Fitting a small helical binder to tRNA-specific adenosine deaminase

A protein surface that mixes oily and charged groups poses an awkward problem. Covering the oily parts is favorable, but stripping water from the charges beside them is costly unless the binder supplies polar partners. This site on tRNA-specific adenosine deaminase is such a surface: a loop carrying tyrosine, proline and charged residues lies next to a helical stretch where acidic, nonpolar and basic side chains mingle.

The target sequence is: MRNAGRREAGSGKRPRPGSPADEAGIAAALEEARKAASIGEVPVGAVVFRDGVVVVRAHNESVTRRDPTAHAELLALQQALSLLRTDRLNDCTLYVTLEPCAQCAGAIVLAKVGRVVFGAYDPKAGMGGSVGDVLRHPQLNHRPEVVAGMREEECGDLLAEFFRARR

The starting design, a 65-residue minibinder, is: DEDEEDFEDRRDYSLMFNYFVYLYYDEDYTEEEIERYLIKKFGAKKYKRLSKRFKRRLRRLGLWR

Structure prediction before any mutation:
């Protein structure tokens, strides 16, 4: 049997198409990112969905908390685990406006998150394929499904506006 | 493969735009320093092709002259 549809050399790199639910999820994460910007935080937002419904919302709080680990993803995962009273998020999707860093990618793997959808690529710290790939590392015991680049330009523009204002 | 090239261009464009923003606004690099860095990282041909596009994007946002 031939693989006639196999035109994707490097086949793990192409983002999967988003669903209508993914549009709602990334839009909600963007709302959280805008909230962060409005209070002087780096504008990264994250939400956790289960069964198409919002479970938790979070945004970056590293300035507010004086804690460089207080990333949107980490806060969202911690809140979801607490709210759902579980140690596994395998039936959940995490939406985040920026590619997870090493810390947050590790947290995603540890929490067994089922799917991750991210917006902008992070050339400084992204571990969904930009600097490295912790999200889909073949030797780790969990790999979420990954959708990358959803509303990438809007997510990236928000970051650009934020950094320009602080120069 | 055309589909793979389109994906790589979109990803590289996103990375290049975000690198420019970080280096210029967060790290205080000059445009010339950033150009050298991005050419080294992505290659002169790709930088030349994509940089006009992301500079237009920055100008539309009111972030570049």
């Amino acid at each position: 049997m031939r693989n006639a549809g196999r035109r994707e050399a490097g086949s793990g790199k192409r983002p999967r198409p988003g669903s209508p639910a993914d549009e709602a999820g990334i839009a909600a994460a963007l709302e959280e990112a805008r909230k962060a910007a409005s209070i002087g935080e780096v504008p990264v937002g994250a939400v956790v969905f289960r069964d198409g419904v919002v479970v938790v919302r979070a945004h970056n709080e590293s300035v507010t908390r004086r804690d460089p680990t207080a990333h949107a993803e980490l806060l969202a995962l911690q809140q979801a685990l607490s709210l759902l009273r579980t140690d596994r998020l395998n039936d959940c999707t995490l939406y985040v406006t920026l590619e997870p860093c090493a810390q947050c990618a590790g947290a995603i793997v540890l929490a067994k998150v089922g799917r991750v959808v991210f917006g902008a690529y992070d050339p400084k710290a992204g571990m969904g394929g930009s600097v490295g790939d912790v999200l889909r590392h073949p030797q780790l015991n969990h790999r979420p499904e990954v959708v990358a680049g959803m509303r990438e330009e809007e997510c990236g523009d928000l970051l650009a506006e934020f950094f320009r204002a602080r120069r | 493969d055309e589909d793979e090239e389109d994906f790589e261009d979109r990803r590289d464009y996103s990375l290049m735009f975000n690198y420019f923003v970080y280096l210029y606004y967060d790290e205080d690099y000059t445009e010339e320093e950033i150009e050298r860095y991005l050419i080294k990282k992505f290659g002169a041909k790709k930088y030349k092709r994509l940089s006009k596009r992301f500079k237009r994007r920055l100008r539309r946002l009111g972030l570049w002259r």

All structures and binding effects here are computed, and none has been tested by experiment. Each variant is made from the running best, initially the starting design, and compared with it. Substitutions are always in the binder, and residues numbered above 65 always belong to the target.

What does L15->K + Y19->S + Y22->L do to the binder's first helix? The variant is predicted to bind worse. All three original side chains rest against the target's P123, with L15 also reaching Y121 and Y22 reaching K124 and F163. The variant cannot be placed reliably on the target, so its contacts are unknown, but poorer coverage of this loop is a plausible cause.

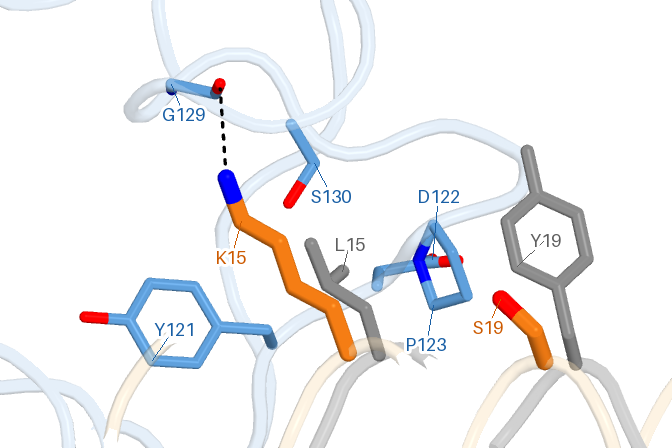
L15->K and Y19->S near the target's Y121 and P123, with old side chains in gray, new ones in orange and target residues in blue. These views use one predicted model apiece and draw its polar contacts as dashes; the text counts only contacts that most of the models share.

How does S14->K + L15->M + D26->Q fare? The predicted effect is negative. In the starting binder, S14 hydrogen-bonds to E152, L15 lies against the target loop, and D26 forms a salt bridge with K124. Glutamine cannot supply that charge pairing, and lysine needs much more room than serine. With no dependable model of the new complex, neither explanation can be checked.

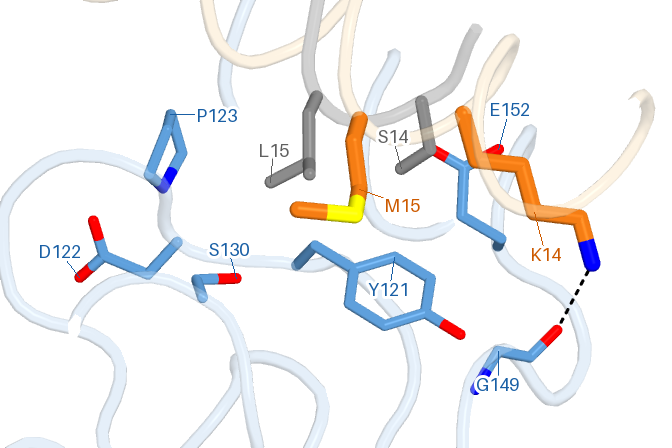
S14->K and L15->M beside the target's Y121, P123 and E152.

What about N18->M alone? It is predicted to bind far better and becomes the running best. The asparagine, midway along the first helix, hydrogen-bonds to the backbone of Y121 and touches P123. Methionine gives up that bond but touches both P123 and L159, spanning the target's loop and helix. Nearby, the binder's F17 gains contact with G156 and its Y22 gains a hydrogen bond to D122, although Y19 loses its bond to the P123 backbone. A flexible nonpolar chain probably suits the space between a proline and a leucine better than an amide does.

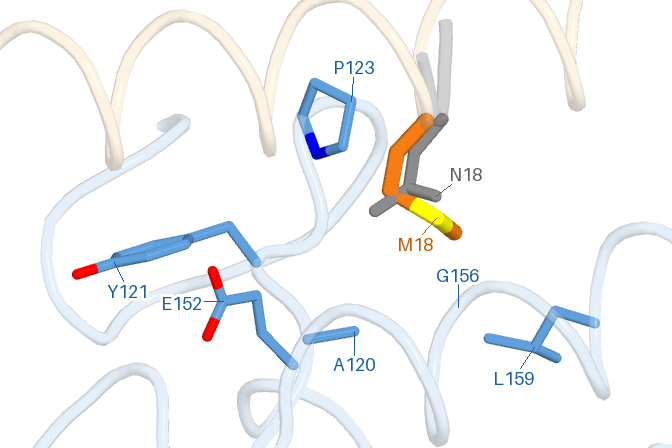
N18->M among the target's Y121, P123 and L159.

With M18 carried forward, what comes of Y19->F + Y22->K + Y24->T? The combination is predicted to destabilize the complex. F19 still meets P123, and T24 keeps a backbone hydrogen bond to R167. K22 makes a salt bridge with D122 but lacks the tyrosine's packing against P123 and F163, while the binder's D26 loses its bridge to K124. An exposed charge pair may be poor compensation for a well-seated ring.

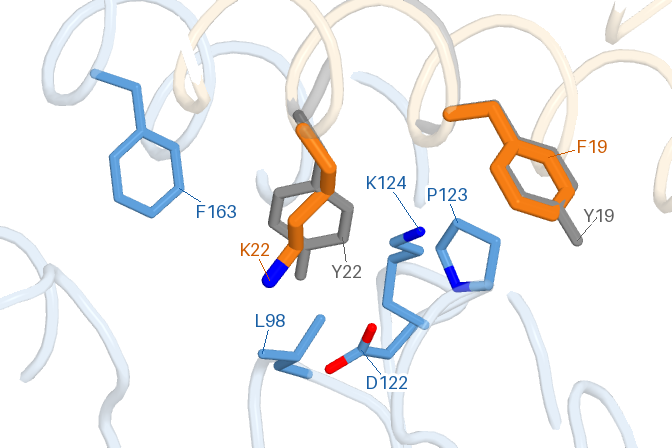
Y22->K and Y19->F with the target's D122, P123, K124 and F163.

How does the complex respond to F7->V + L15->Y + L58->M? Predicted binding is worse. Y15 retains the leucine's partners and adds a hydrogen bond to S130. However, V7 loses the phenylalanine's contacts with the target's R14 and P15, and M58 has no lasting contact where leucine grazed A160. The binder's M18 also parts from L159, and its Y22 from F163, so lost packing may outweigh the new bond.

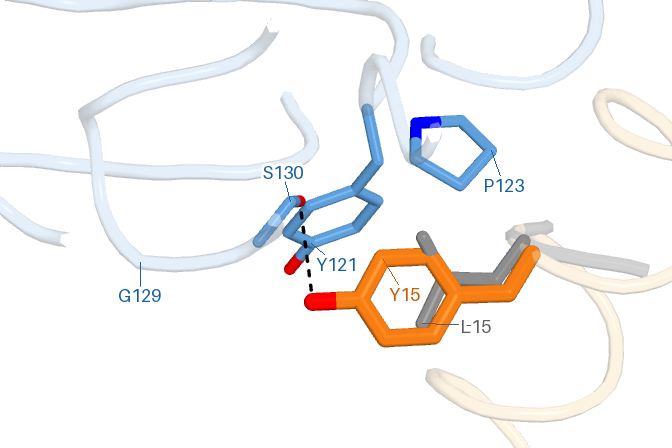
L15->Y near the target's Y121, P123 and S130.

What is the effect of D3->E + F7->E + E27->D? It is predicted to be negative. None of the new side chains holds on to the target. Previously, D3 brushed the target's R14, F7 covered its R14 and P15, and E27 paired with K124. Losing either the ring or the salt bridge could account for the result.

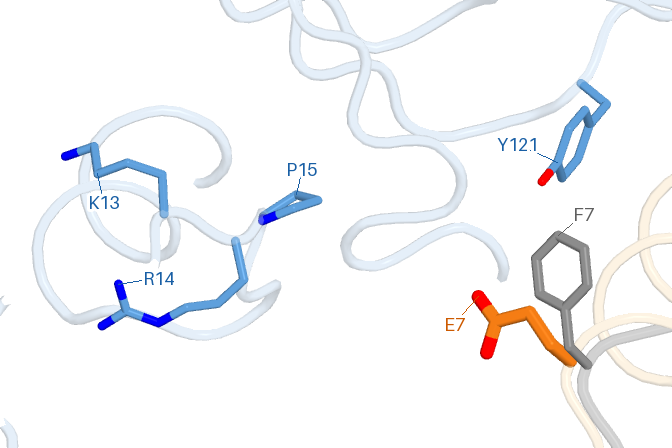
F7->E beside the target's K13, R14 and P15.

Where does F7->S + S14->T + Y25->W lead? This variant is predicted to bind far worse, despite some added contacts. T14 touches E152 as well as Y121, and W25 keeps the tyrosine's contacts with F163 and R164 while reaching R167. S7, though, lets go of the target's R14 and P15. Removal of F7 is a recurring suspect, but the contacts alone do not explain so large a drop.

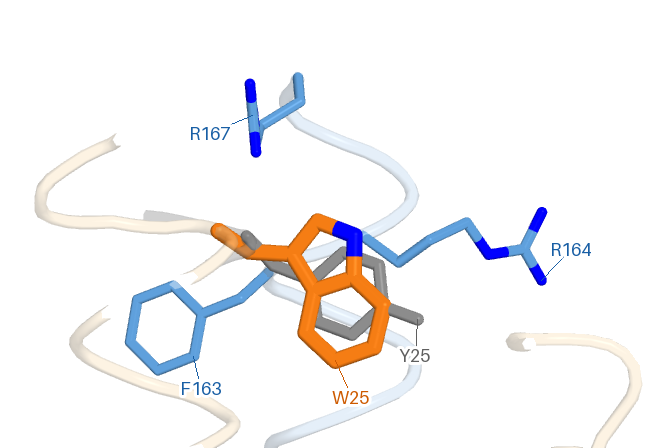
Y25->W against the target's F163, R164 and R167.

What happens with E2->V + E4->V + R57->P? The predicted effect is strongly negative. Neither glutamate has a steady partner, and of the valines only V2 finds one, the target's P15. In the binder's third helix, R57 forms a salt bridge with D157 and a hydrogen bond to the backbone of E153, and proline makes neither. Proline also tends to disrupt helices, which makes it the likeliest cause.

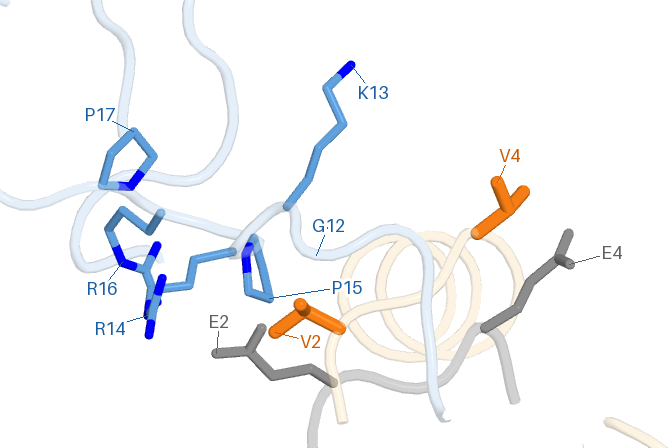
E2->V and E4->V near the target's R14, P15 and R16.

And Y25->R + R57->W + L63->V? These substitutions are predicted to destabilize the complex greatly, and no trustworthy bound arrangement emerges. All three original residues engage the target's helical stretch: Y25 at F163 and R164, R57 at E153 and D157, and L63 at A160, E161 and R164. Removing a positive charge from the acidic end while adding one near the target's arginines is plausibly a double mismatch.

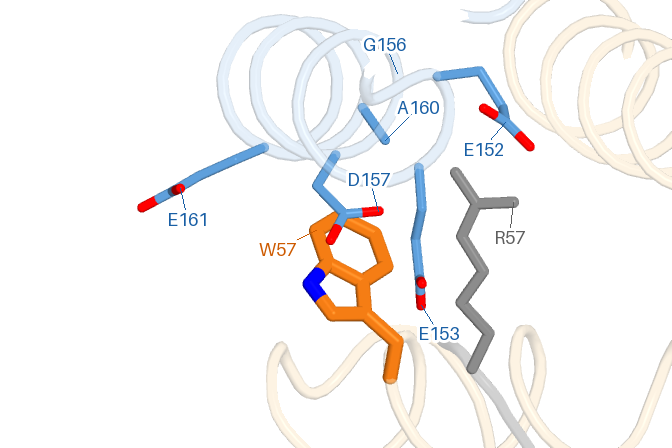
R57->W alongside the target's E153 and D157.

Does E2->L + R11->Y + L63->F shift the balance? Predicted binding is about the same, so the running best stays. Position 2 remains without a partner, Y11 leans on Y121 as the arginine does, and F63 keeps A160 and R164 but not E161. Gains and losses elsewhere, including a new salt bridge from the binder's E4 to the target's R7, may roughly cancel.

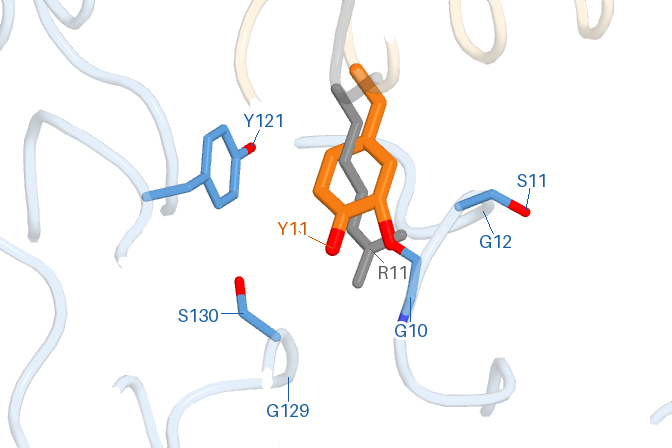
R11->Y near the target's Y121, G129 and S130.

What does E27->D do by itself? The design is predicted to bind worse. Aspartate keeps the salt bridge to K124 with a side chain one carbon shorter, but the binder's D26 loses contact with F163, and its L63 with E161. The shorter reach may force small adjustments in how the binder sits, even though the charge is conserved.

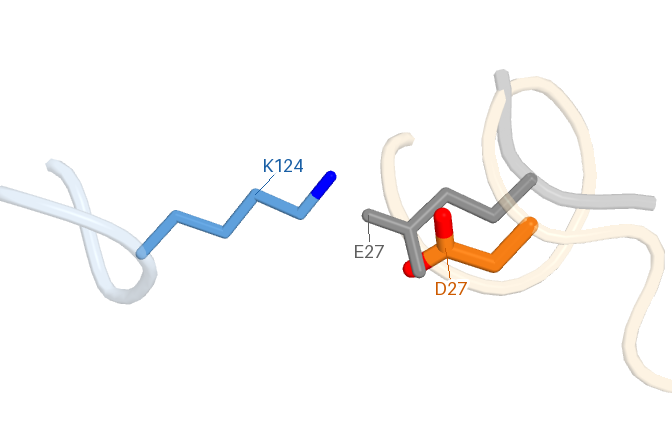
E27->D with the target's K124.

Does R10->K make a difference? The predicted effect is neutral. Neither side chain makes sustained contact with the target from this spot on the first helix, and both are positively charged, so the interface has little reason to change.

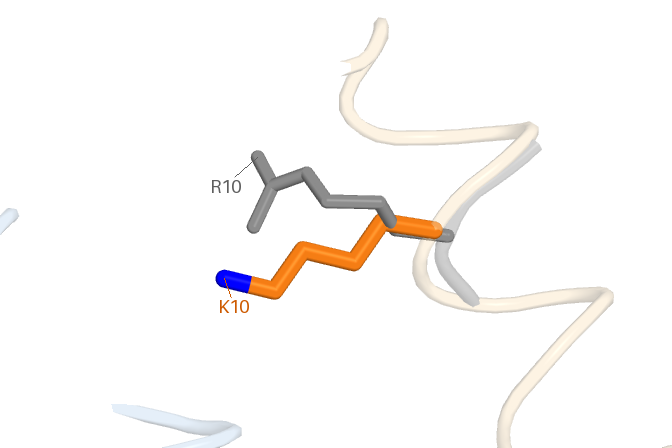
R10->K, with no target residue close enough to be drawn.

How does S14->G + Y19->M + F54->L compare? It is predicted to stabilize the complex greatly, and all three substitutions join M18 in the running best. The local changes are modest: G14 only skims Y121 and E152 where serine pressed on Y121, M19 keeps the tyrosine's contact with P123, and position 54 stays off the interface. Elsewhere, the binder's Y13 gains a hydrogen bond to E153 and its F17 reaches D157, while its E27 no longer pairs with K124. Removing the side chain at 14 may let the helix settle differently, but no single substitution can be credited.

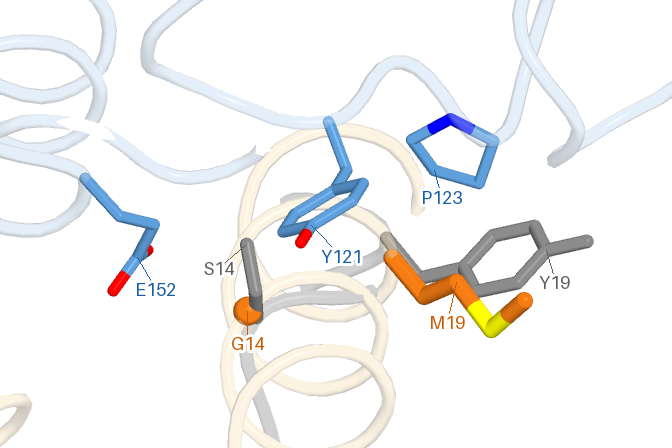
S14->G and Y19->M beside the target's Y121, P123 and E152.

On this new background, what does F17->Y + Y22->D + Y25->Q bring? Binding is predicted to be far worse. Y17 trades packing against D157 for a hydrogen bond to it. D22 retains only K124, giving up D122, P123 and F163, and Q25 retains only F163, giving up R164 and R167. The binder's V21 also loses F163. Smaller polar groups probably cannot replace the broad faces of the two tyrosines, and D22 may be repelled by D122.

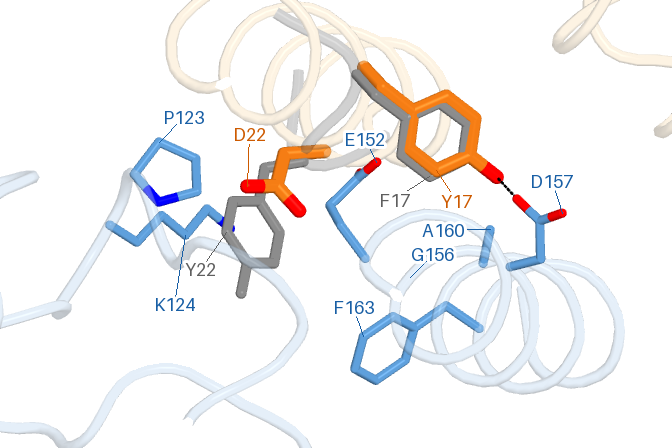
F17->Y and Y22->D with the target's P123, K124, D157 and F163.

What follows from D3->E + Y13->R + G14->A? There is little predicted change, and the variant is not kept. Position 3 stays out of contact, R13 replaces the tyrosine's hydrogen bond to E153 with a salt bridge, and the binder's R53 loses its own bridge to that glutamate. A14 meets Y121 and E152 more fully than glycine does, which suggests there is room for a methyl group.

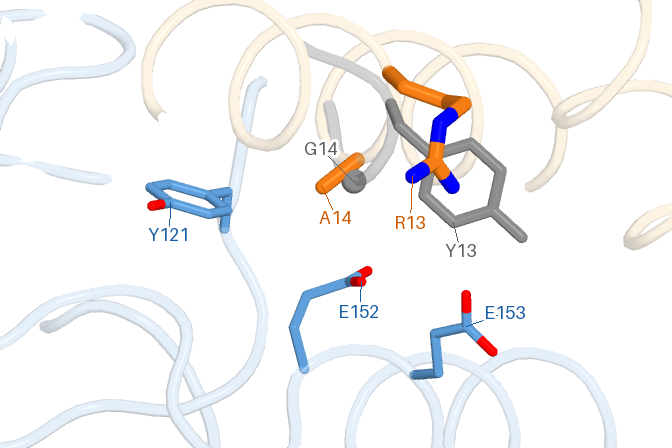
G14->A and Y13->R near the target's Y121, E152 and E153.

Does R10->K matter in the current running best? Predicted binding is again essentially unchanged. Arginine and lysine both just brush Y121, consistent with a position at the rim of the interface where either will serve.

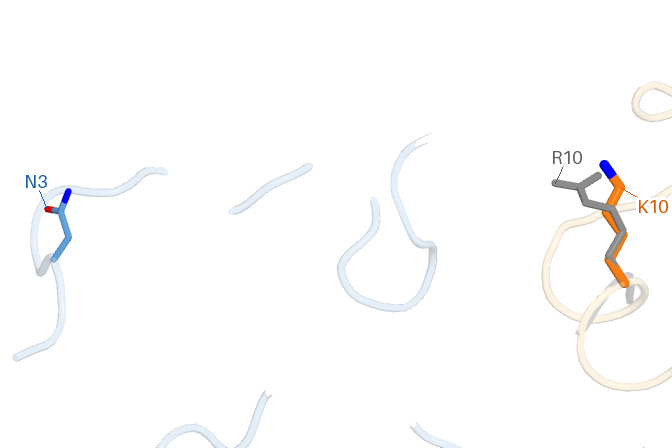
R10->K with the target's N3.

What about R11->L, one residue along? The predicted effect is negative. Leucine keeps the arginine's contact with Y121 and adds the target's P15 and A148, while the binder's F17 loses D157. The contacts offer no clear explanation. Tyrosine was tolerated here in an earlier combination, so the loss of charge may not be the whole story.

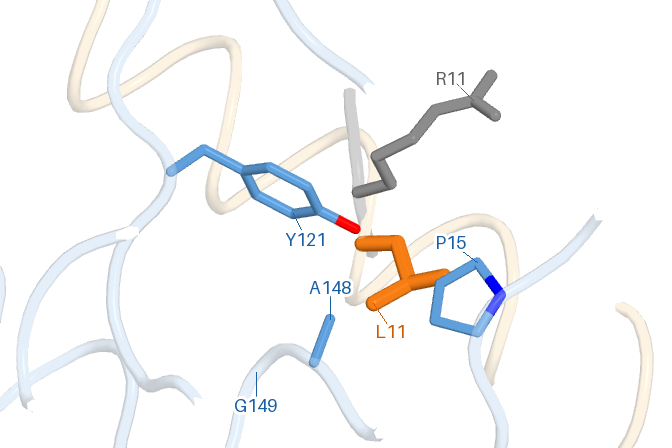
R11->L among the target's P15, Y121 and A148.

The best design overall carries S14->G + N18->M + Y19->M + F54->L and is predicted to bind far better than the starting design, with a confidently modeled interface.

Its sequence is: DEDEEDFEDRRDYGLMFMMFVYLYYDEDYTEEEIERYLIKKFGAKKYKRLSKRLKRRLRRLGLWR

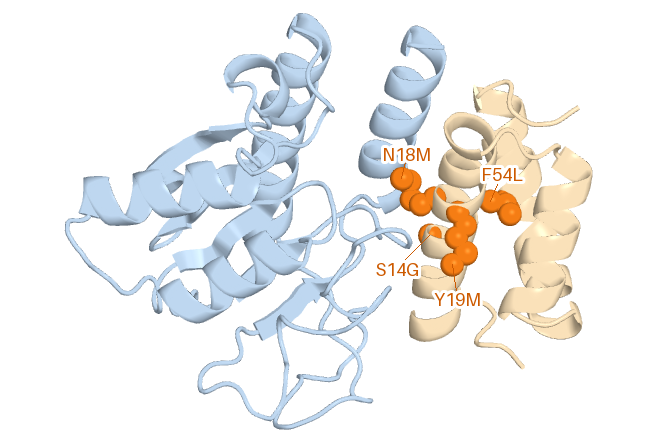
The whole final complex, with the target in pale blue, the binder in pale orange and the side chains that differ from the start as orange spheres.

For this target, the predictions favor a helix whose nonpolar face spans the loop at Y121 and P123 and the helical surface from G156 to F163. The clearest evidence is at binder position 18, where methionine in place of asparagine reaches both P123 and L159. Around it, the binder's L15 and M19 cover the loop, and F17 and V21 cover the helix. Tyrosines at 22 and 25 both meet F163, with Y22 also hydrogen-bonding to D122. Glycine or alanine appears to suit position 14, and phenylalanine at 7 covers the target's P15, though these preferences come from combined substitutions.

Around that center, the predictions favor complementary charges: binder arginines at 53, 57 and 60 facing the acidic patch of E152, E153 and D157, and aspartates at 26 and 28 facing K124 and R167. They argue against replacing the binder's F7, Y22, Y25 or R57, since every variant that does so is predicted to bind worse, always with other substitutions present. They also disfavor R11->L and E27->D, which show that adding contacts or preserving a salt bridge can still leave predicted binding weaker.